# Fitting a nanobody to the helices and loops of RidA

How does a binder cover an oily patch that is ringed with charge? This site on the enamine deaminase RidA poses that problem. Its helices expose leucine, alanine and phenylalanine, while arginines and acidic residues stand close by. Covering nonpolar surface is generally favorable, but a polar group stripped of its water needs a new partner.

All structures and binding outcomes here come from computation, and none is an experimental measurement.

The target sequence: MTRVMTLAAPRPGGHYEQAIVAGNTVFVSGQLGVLRGEDPTRPLRAQTLFALANMEAVLIASGCDRSRVVKTTVYVSDIADWDEVNAAYADFFGHHRPARSVVPAGLLHFGAKLEIEAIAVI

The starting nanobody, which is the first lead: QVQLVESGGGLVQSGDSLRLSCTASGRTFGIQSMGWYRQAPGKRRELVADIIGGRWTSYADSVKGRFTISRDNTKDTVYLQMNSLKPEDTAVYYCNAKTVGDEPAYWGKGTQVTVSS

Residues are numbered sequentially along each chain, not by an antibody scheme. Every swap is made in the binder, and each variant is compared with the current lead.

## The CDR1 and CDR3 loops

Q: The binder's Gln32, in CDR1, hydrogen-bonds to the target's Ala8 backbone and to Asn54, and rests against Phe50 and Asn54. What does Q32F do?

A: The variant is predicted to bind far more weakly and is dropped. No reliable bound arrangement emerges. A phenyl ring cannot replace the amide's hydrogen bonds, and its bulk may also be a problem.

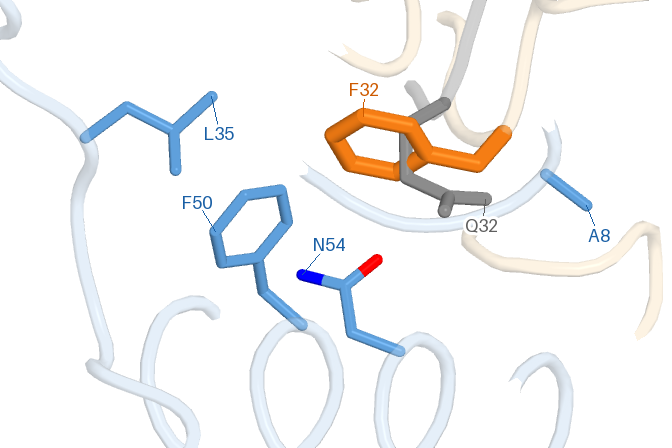
Q32F beside target Ala8, Leu35, Phe50 and Asn54, with the old side chain gray, the new one orange and the target's residues blue. These views use one predicted model apiece and draw its polar contacts as dashes; a bond that most other predictions lack is treated as absent in the text.

Q: Glu103, in the binder's CDR3, makes no lasting contact with the target. Does E103I matter?

A: It ranks better and becomes the current lead. Ile103 has no lasting contact in this model either, so the contacts leave the gain unexplained.

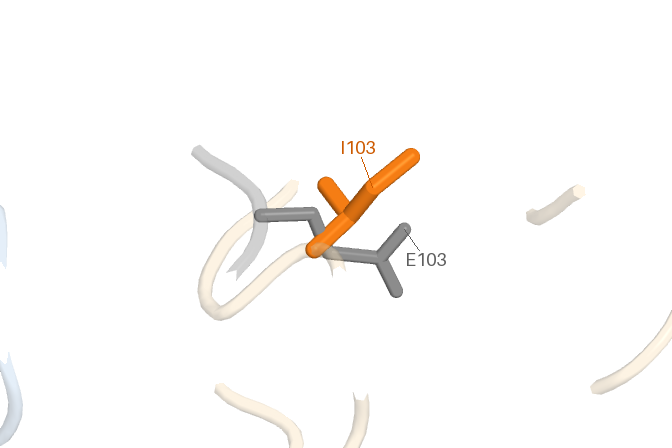
E103I, with no target residue close enough to be drawn.

## CDR2 on the helical face, and the neighboring CDR3

Q: The binder's Ser58 lies against target Arg45 and Ala46, while its Asp102 only grazes target Arg11. How does S58G/D102E fare?

A: This is a much poorer predicted binder, with no trustworthy placement on the target, and the lead stands. Glycine removes a packing side chain and loosens the backbone, which may hurt, but the two swaps cannot be separated.

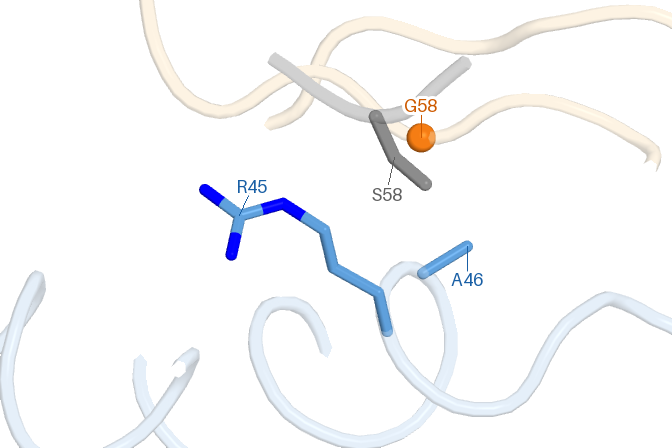
S58G with target Arg45 and Ala46.

Q: The binder's Thr57 makes a backbone hydrogen bond to target Arg45. Its Lys98 lies along target Glu38 and Arg42, close to the arginine's like charge. What follows from T57Q/K98H?

A: The variant ranks worse and is set aside. Gln57 keeps the backbone bond, and His98 keeps the packing while adding a hydrogen bond to Glu38. These seemingly favorable contacts do not account for the loss.

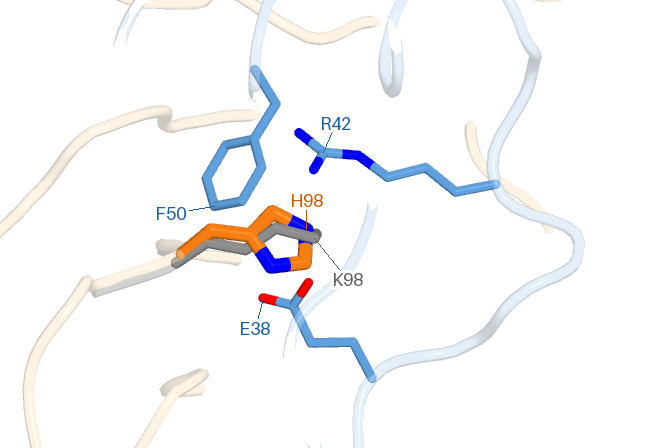
K98H among target Glu38, Arg42 and Phe50.

Q: The binder's Ser58 still sits on target Arg45 and Ala46. What about S58N alone?

A: A far weaker binder is expected, so the lead is unchanged. The model cannot settle on a complex. Perhaps the larger polar amide fits poorly against the helix and finds no partner there.

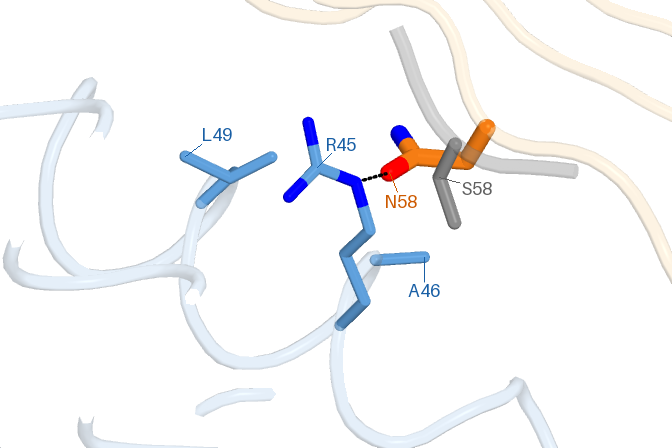
S58N near target Arg45, Ala46 and Leu49.

Q: The binder's Arg55 is near target Arg66, and its Lys98 lies against Glu38 and Arg42, so each faces a positive charge. What does R55G/K98R bring?

A: It ranks far worse and is discarded, with its position on the target uncertain. Arg98 would keep a positive charge near Arg42 and add bulk, while Gly55 could make CDR2 floppier. Either might be responsible.

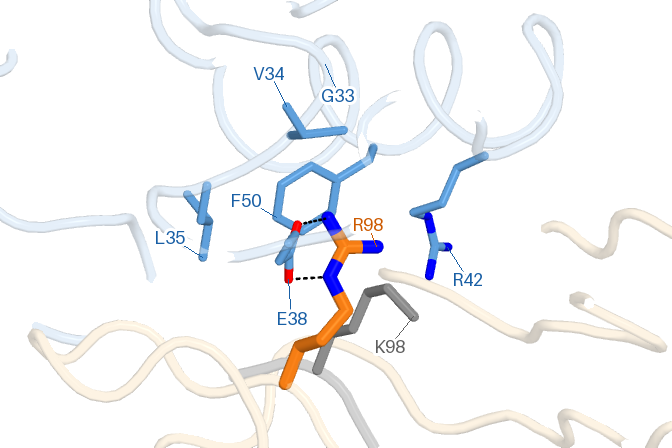
K98R with nearby target residues including Leu35, Glu38, Arg42 and Phe50.

Q: The binder's Ser58 contacts target Arg45 and Ala46, and its Thr99 brushes target Leu35. How does S58V/T99S compare?

A: Tighter binding is predicted, and both swaps enter the lead. Val58 covers the same two residues, while Ser99 lightly touches Leu35 and Glu38. A compact nonpolar group plausibly suits the alanine and the arginine's hydrocarbon stem, although the credit belongs to the pair.

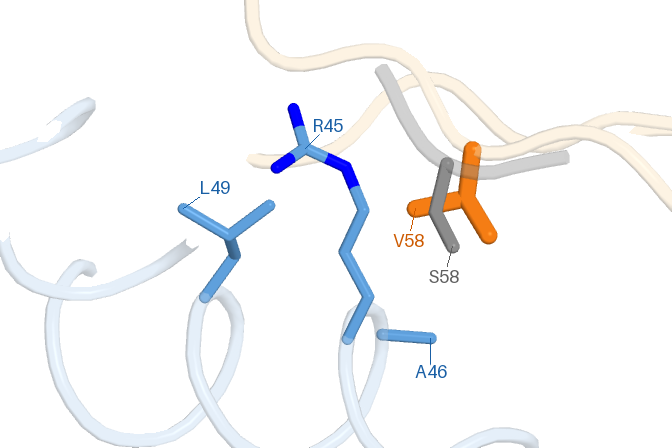
S58V against target Arg45, Ala46 and Leu49.

## Around the target's Arg42 and Pro43

Q: In CDR1, the binder's Phe29 rests on target Leu7 and Ala8, and its Ser33 hydrogen-bonds to target Arg42. What is the effect of F29D/S33T?

A: The ranking is about the same, and neither swap is kept. Asp29 has no lasting contact, and Thr33 only skims Arg42 and Phe50. The binder's Thr57 loses its bond to Arg45, while its Lys98 gains packing on target Leu35. The lost contacts may be dispensable, or the changes may offset each other.

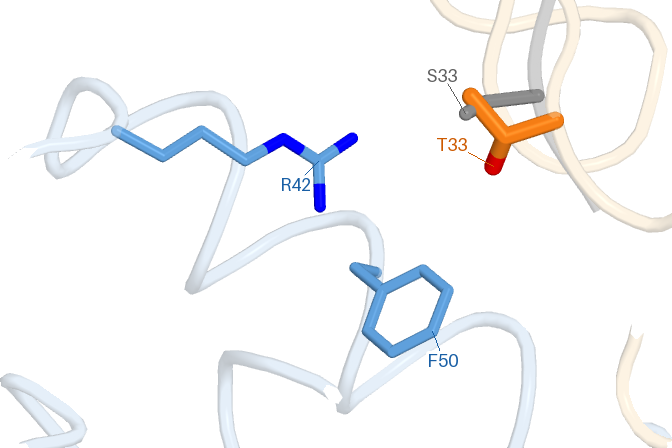
S33T beside target Arg42 and Phe50.

Q: The lead therefore retains Ser33 and its bond to target Arg42. What happens with S33Y?

A: Predicted binding is much weaker, and the swap is dropped. Tyr33 packs against target Phe50 but gives up the Arg42 bond. The binder's Gln32 loses its Phe50 contact and its bond to Asn54, and its Lys98 comes off Arg42. The ring seems to crowd out its neighbors.

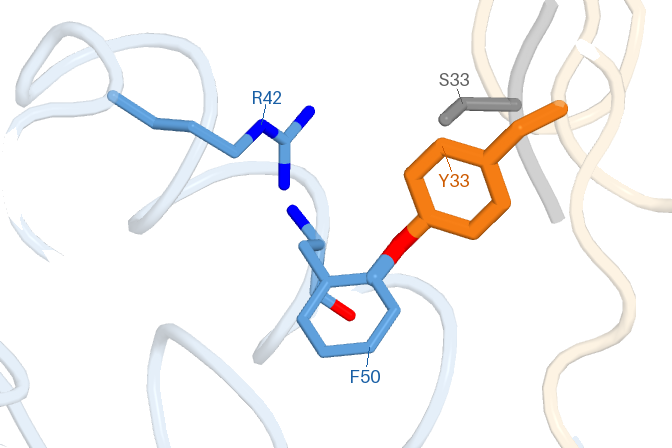
S33Y beside target Arg42 and Phe50.

Q: And S33N, which replaces the serine bonded to target Arg42 with another polar residue?

A: This variant ranks far worse, leaving serine in place. Asn33 makes only glancing contact with Arg42 and Phe50. Threonine also lacks the hydrogen bond without a comparable penalty, so the amide's size or shape probably matters too.

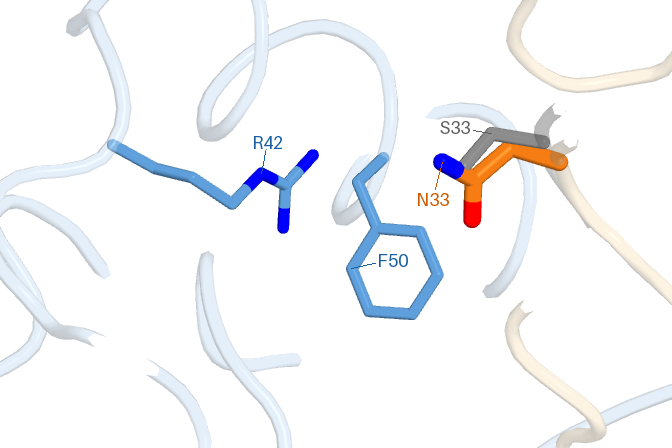
S33N beside target Arg42 and Phe50.

Q: The binder's Val58 covers target Arg45 and Ala46. What does V58W make of that spot?

A: The result is expected to be a much weaker binder, so valine stays. Trp58 contacts Pro43 and Arg45 but leaves Ala46, and the binder's Thr57 loses its backbone bond. The indole probably displaces the strand. Taken with glycine and asparagine, this suggests a spot that needs a side chain, but a compact one.

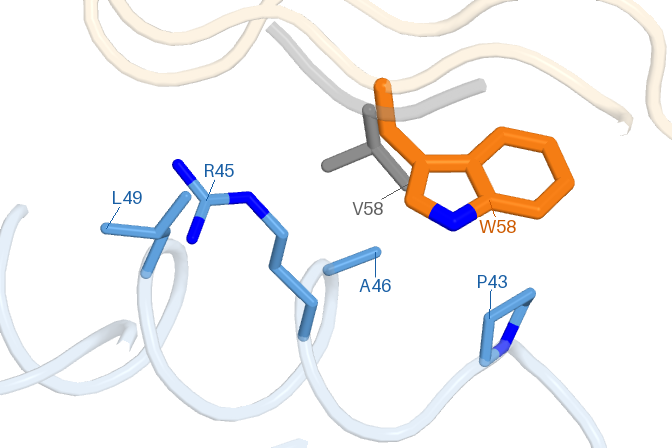
V58W with target Pro43, Arg45, Ala46 and Leu49.

Q: The binder's Ser33 offers its hydroxyl to target Arg42. Where does S33V land?

A: It is a poorer predicted binder and is not kept. Val33 and the binder's Val100 both pack on target Phe50, but the Arg42 bond goes, as does Gln32's bond to Asn54. Valine resembles threonine in shape, so a small side chain with a hydroxyl may suit this position best, though threonine's partner swap blurs the comparison.

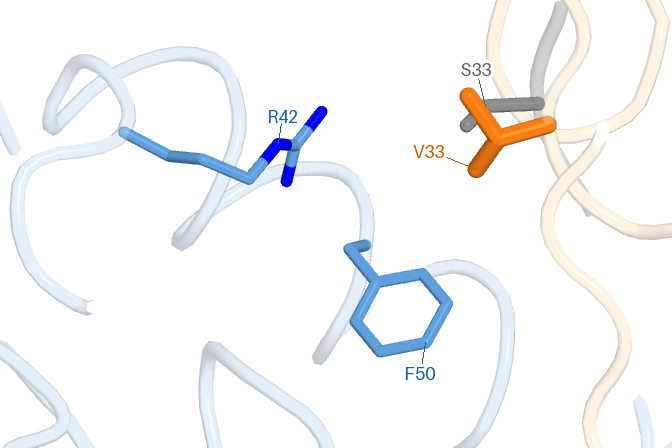
S33V beside target Arg42 and Phe50.

## The target's loops

Q: Pro104, in the binder's CDR3, makes slight contact with target Arg36 and Glu38. What comes of P104R?

A: The variant is predicted to bind more tightly and takes over as the current lead. Arg104 itself merely brushes target Leu35. Elsewhere, the binder's Gln32 gains packing on target Ala53, its Val100 on Phe50 and its Ile103 on Arg11. Removing proline's backbone constraint may let the loop settle differently.

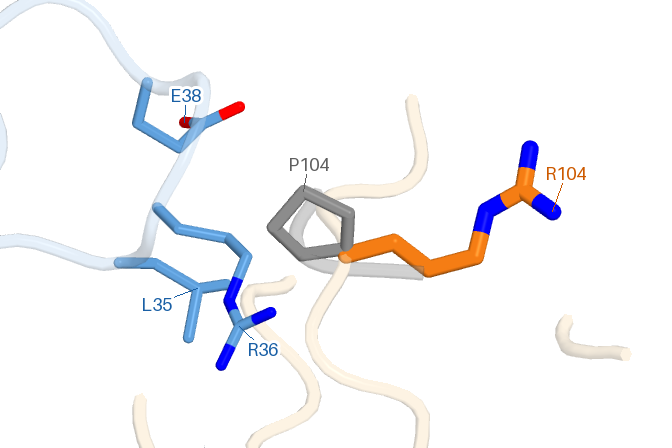
P104R near target Leu35, Arg36 and Glu38.

Q: The binder's Val100 nestles among target Ala8, Ala9, Pro10 and Phe50. How does V100Y do?

A: It ranks far worse, and the lead holds. Tyr100 keeps those contacts, reaches Leu35, hydrogen-bonds to Asn54 and pairs backbones with Arg11. However, the binder's Phe29 leaves target Ala8, and its Gln32 leaves Phe50 and Ala53. Its Asp50 also ends up near the like charge of target Glu38. The ring appears to shift the interface, at a cost that even a new salt bridge from binder Arg55 to target Glu56 does not repay.

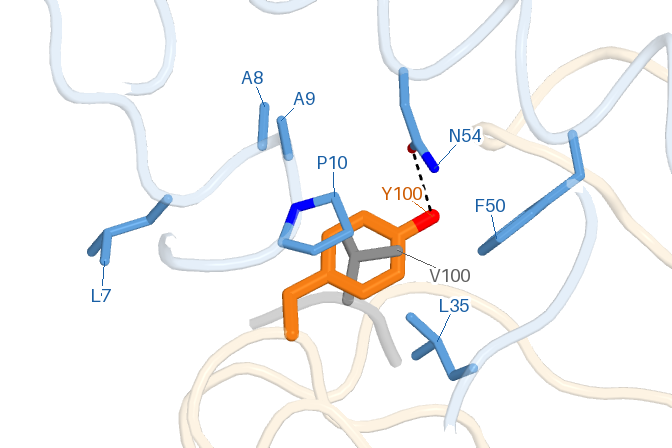
V100Y among target residues including Ala8, Ala9, Pro10, Phe50 and Asn54.

Q: The binder's Gly30 grazes target Leu7, and its Ser99 grazes Leu35. What does G30S/S99D change?

A: Predicted binding is essentially unchanged, and the pair is left behind. Ser30 packs on target Ala8, while Asp99 stays marginal. The binder's Gly101 gains a backbone bond with Leu7 and its Lys98 packs on Glu38, but its Phe29 loses Leu7 and Ala8. The gains and losses may cancel.

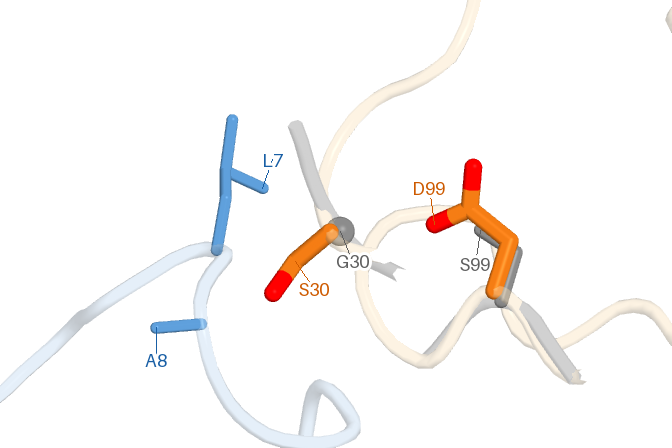
G30S/S99D, with target Leu7 and Ala8.

## CDR2 and the target's arginines

Q: The binder's Arg55 sits near the like charge of target Arg66. What is the result of R55Y?

A: The two designs rank about equally, so arginine remains. Tyr55 finds no lasting contact, and the binder's Lys98 gains packing on target Glu38. The repulsion apparently costs little, perhaps because water screens it.

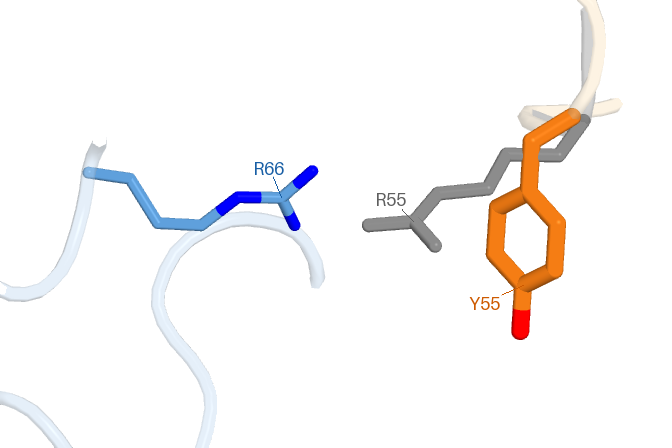
R55Y near target Arg66.

Q: The binder's Asp50 forms a salt bridge with target Arg42. What does D50S do?

A: Binding is predicted to weaken, and the swap is rejected. Ser50 hardly reaches Arg42, and the binder's Ser33 loses its own bond to that arginine. Binder Phe29 comes off target Ala8, and binder Ala105 off Glu38, where Lys98 now packs. The carboxylate probably both balances Arg42's charge and holds it in position for Ser33.

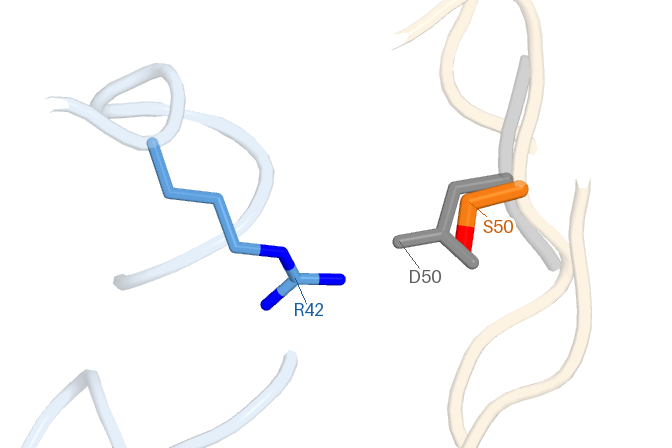
D50S with target Arg42.

Q: The binder's Trp56 lies on target Leu49, Asp91 and Phe92. In the current lead, its Lys98 packs on target Leu35 and Arg42 and forms a salt bridge with Glu38. How does W56F/K98L turn out?

A: It is expected to be a stronger binder and becomes the current lead. Phe56 contacts Leu49, Arg66 and Phe92. Leu98 gives up the salt bridge, keeps Leu35 and Arg42, and adds Phe50, while the binder's Ala105 gains a backbone bond to Glu38. Nonpolar packing may serve position 98 better than charge, but neither swap is tested alone.

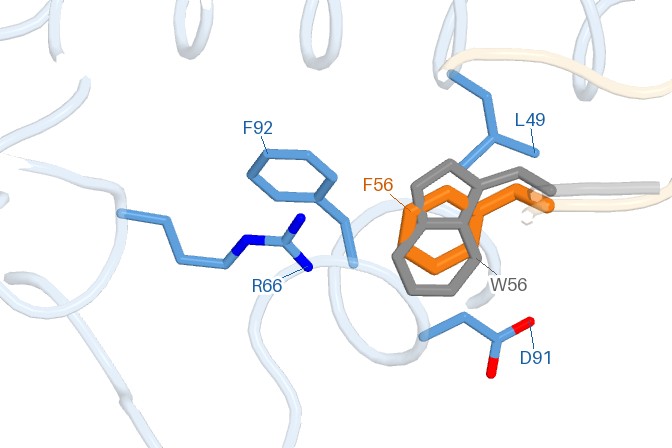
W56F among target Leu49, Arg66, Asp91 and Phe92.

Q: The binder's Phe56 rests against target Leu49, Arg66 and Phe92. What does F56Y do there?

A: It ranks about level with the lead, which keeps phenylalanine. Tyr56 holds on to Leu49 and Phe92 and hydrogen-bonds to Arg66. That bond may only repay the cost of taking the groups out of water.

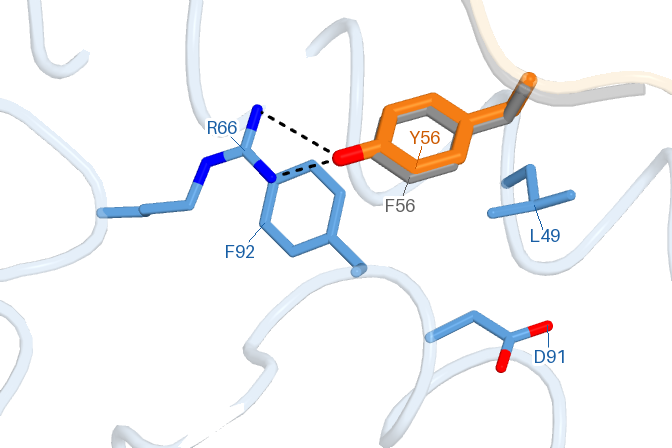
F56Y among target Leu49, Arg66, Asp91 and Phe92.

## The whole interface

The best design overall carries W56F/S58V/K98L/T99S/E103I/P104R. It ranks far better than the starting nanobody, and its interface is modelled with confidence.

Its sequence: QVQLVESGGGLVQSGDSLRLSCTASGRTFGIQSMGWYRQAPGKRRELVADIIGGRFTVYADSVKGRFTISRDNTKDTVYLQMNSLKPEDTAVYYCNALSVGDIRAYWGKGTQVTVSS

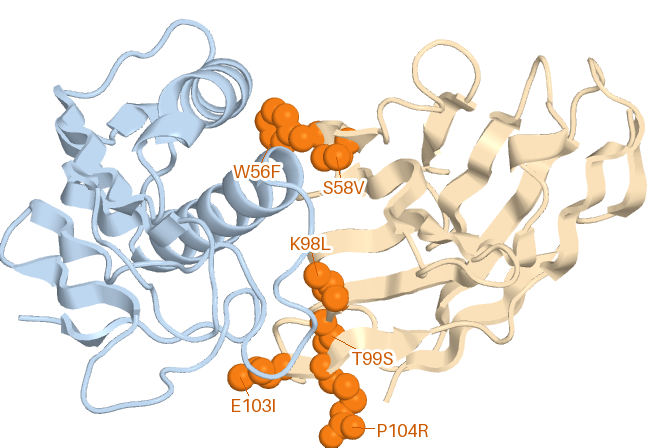
The final complex, with the target pale blue, the binder pale orange and the side chains that differ from the start as orange spheres.

What does this target want from a binder? The predictions favor closely fitted nonpolar side chains across the oily surface. Binder Ile52 covers target Ala46, Leu49 and Phe50, though it is never varied. An aromatic ring at binder position 56 lies on Leu49 and Phe92, with phenylalanine and tyrosine about equal. Compact valines suit position 58, against Arg45 and Ala46, and position 100, between Pro10 and Phe50. Leucine at 98 bridges Leu35 and Phe50, although its support, like that for Val58, comes from a paired swap.

They also favor keeping specific polar partners: binder Gln32 for target Asn54, and binder Asp50 with a small hydroxyl residue at 33 for target Arg42. In CDR3, Ile103 and Arg104 are each preferred to the original residue. Ile103 ends up against target Leu35 and Arg36, but the benefits may be indirect.

The predictions argue against large rings at binder positions 32, 33, 58 and 100, asparagine at 33 or 58, and removing the acid at 50. In these models, an added contact is worth little if making it unseats the neighbors.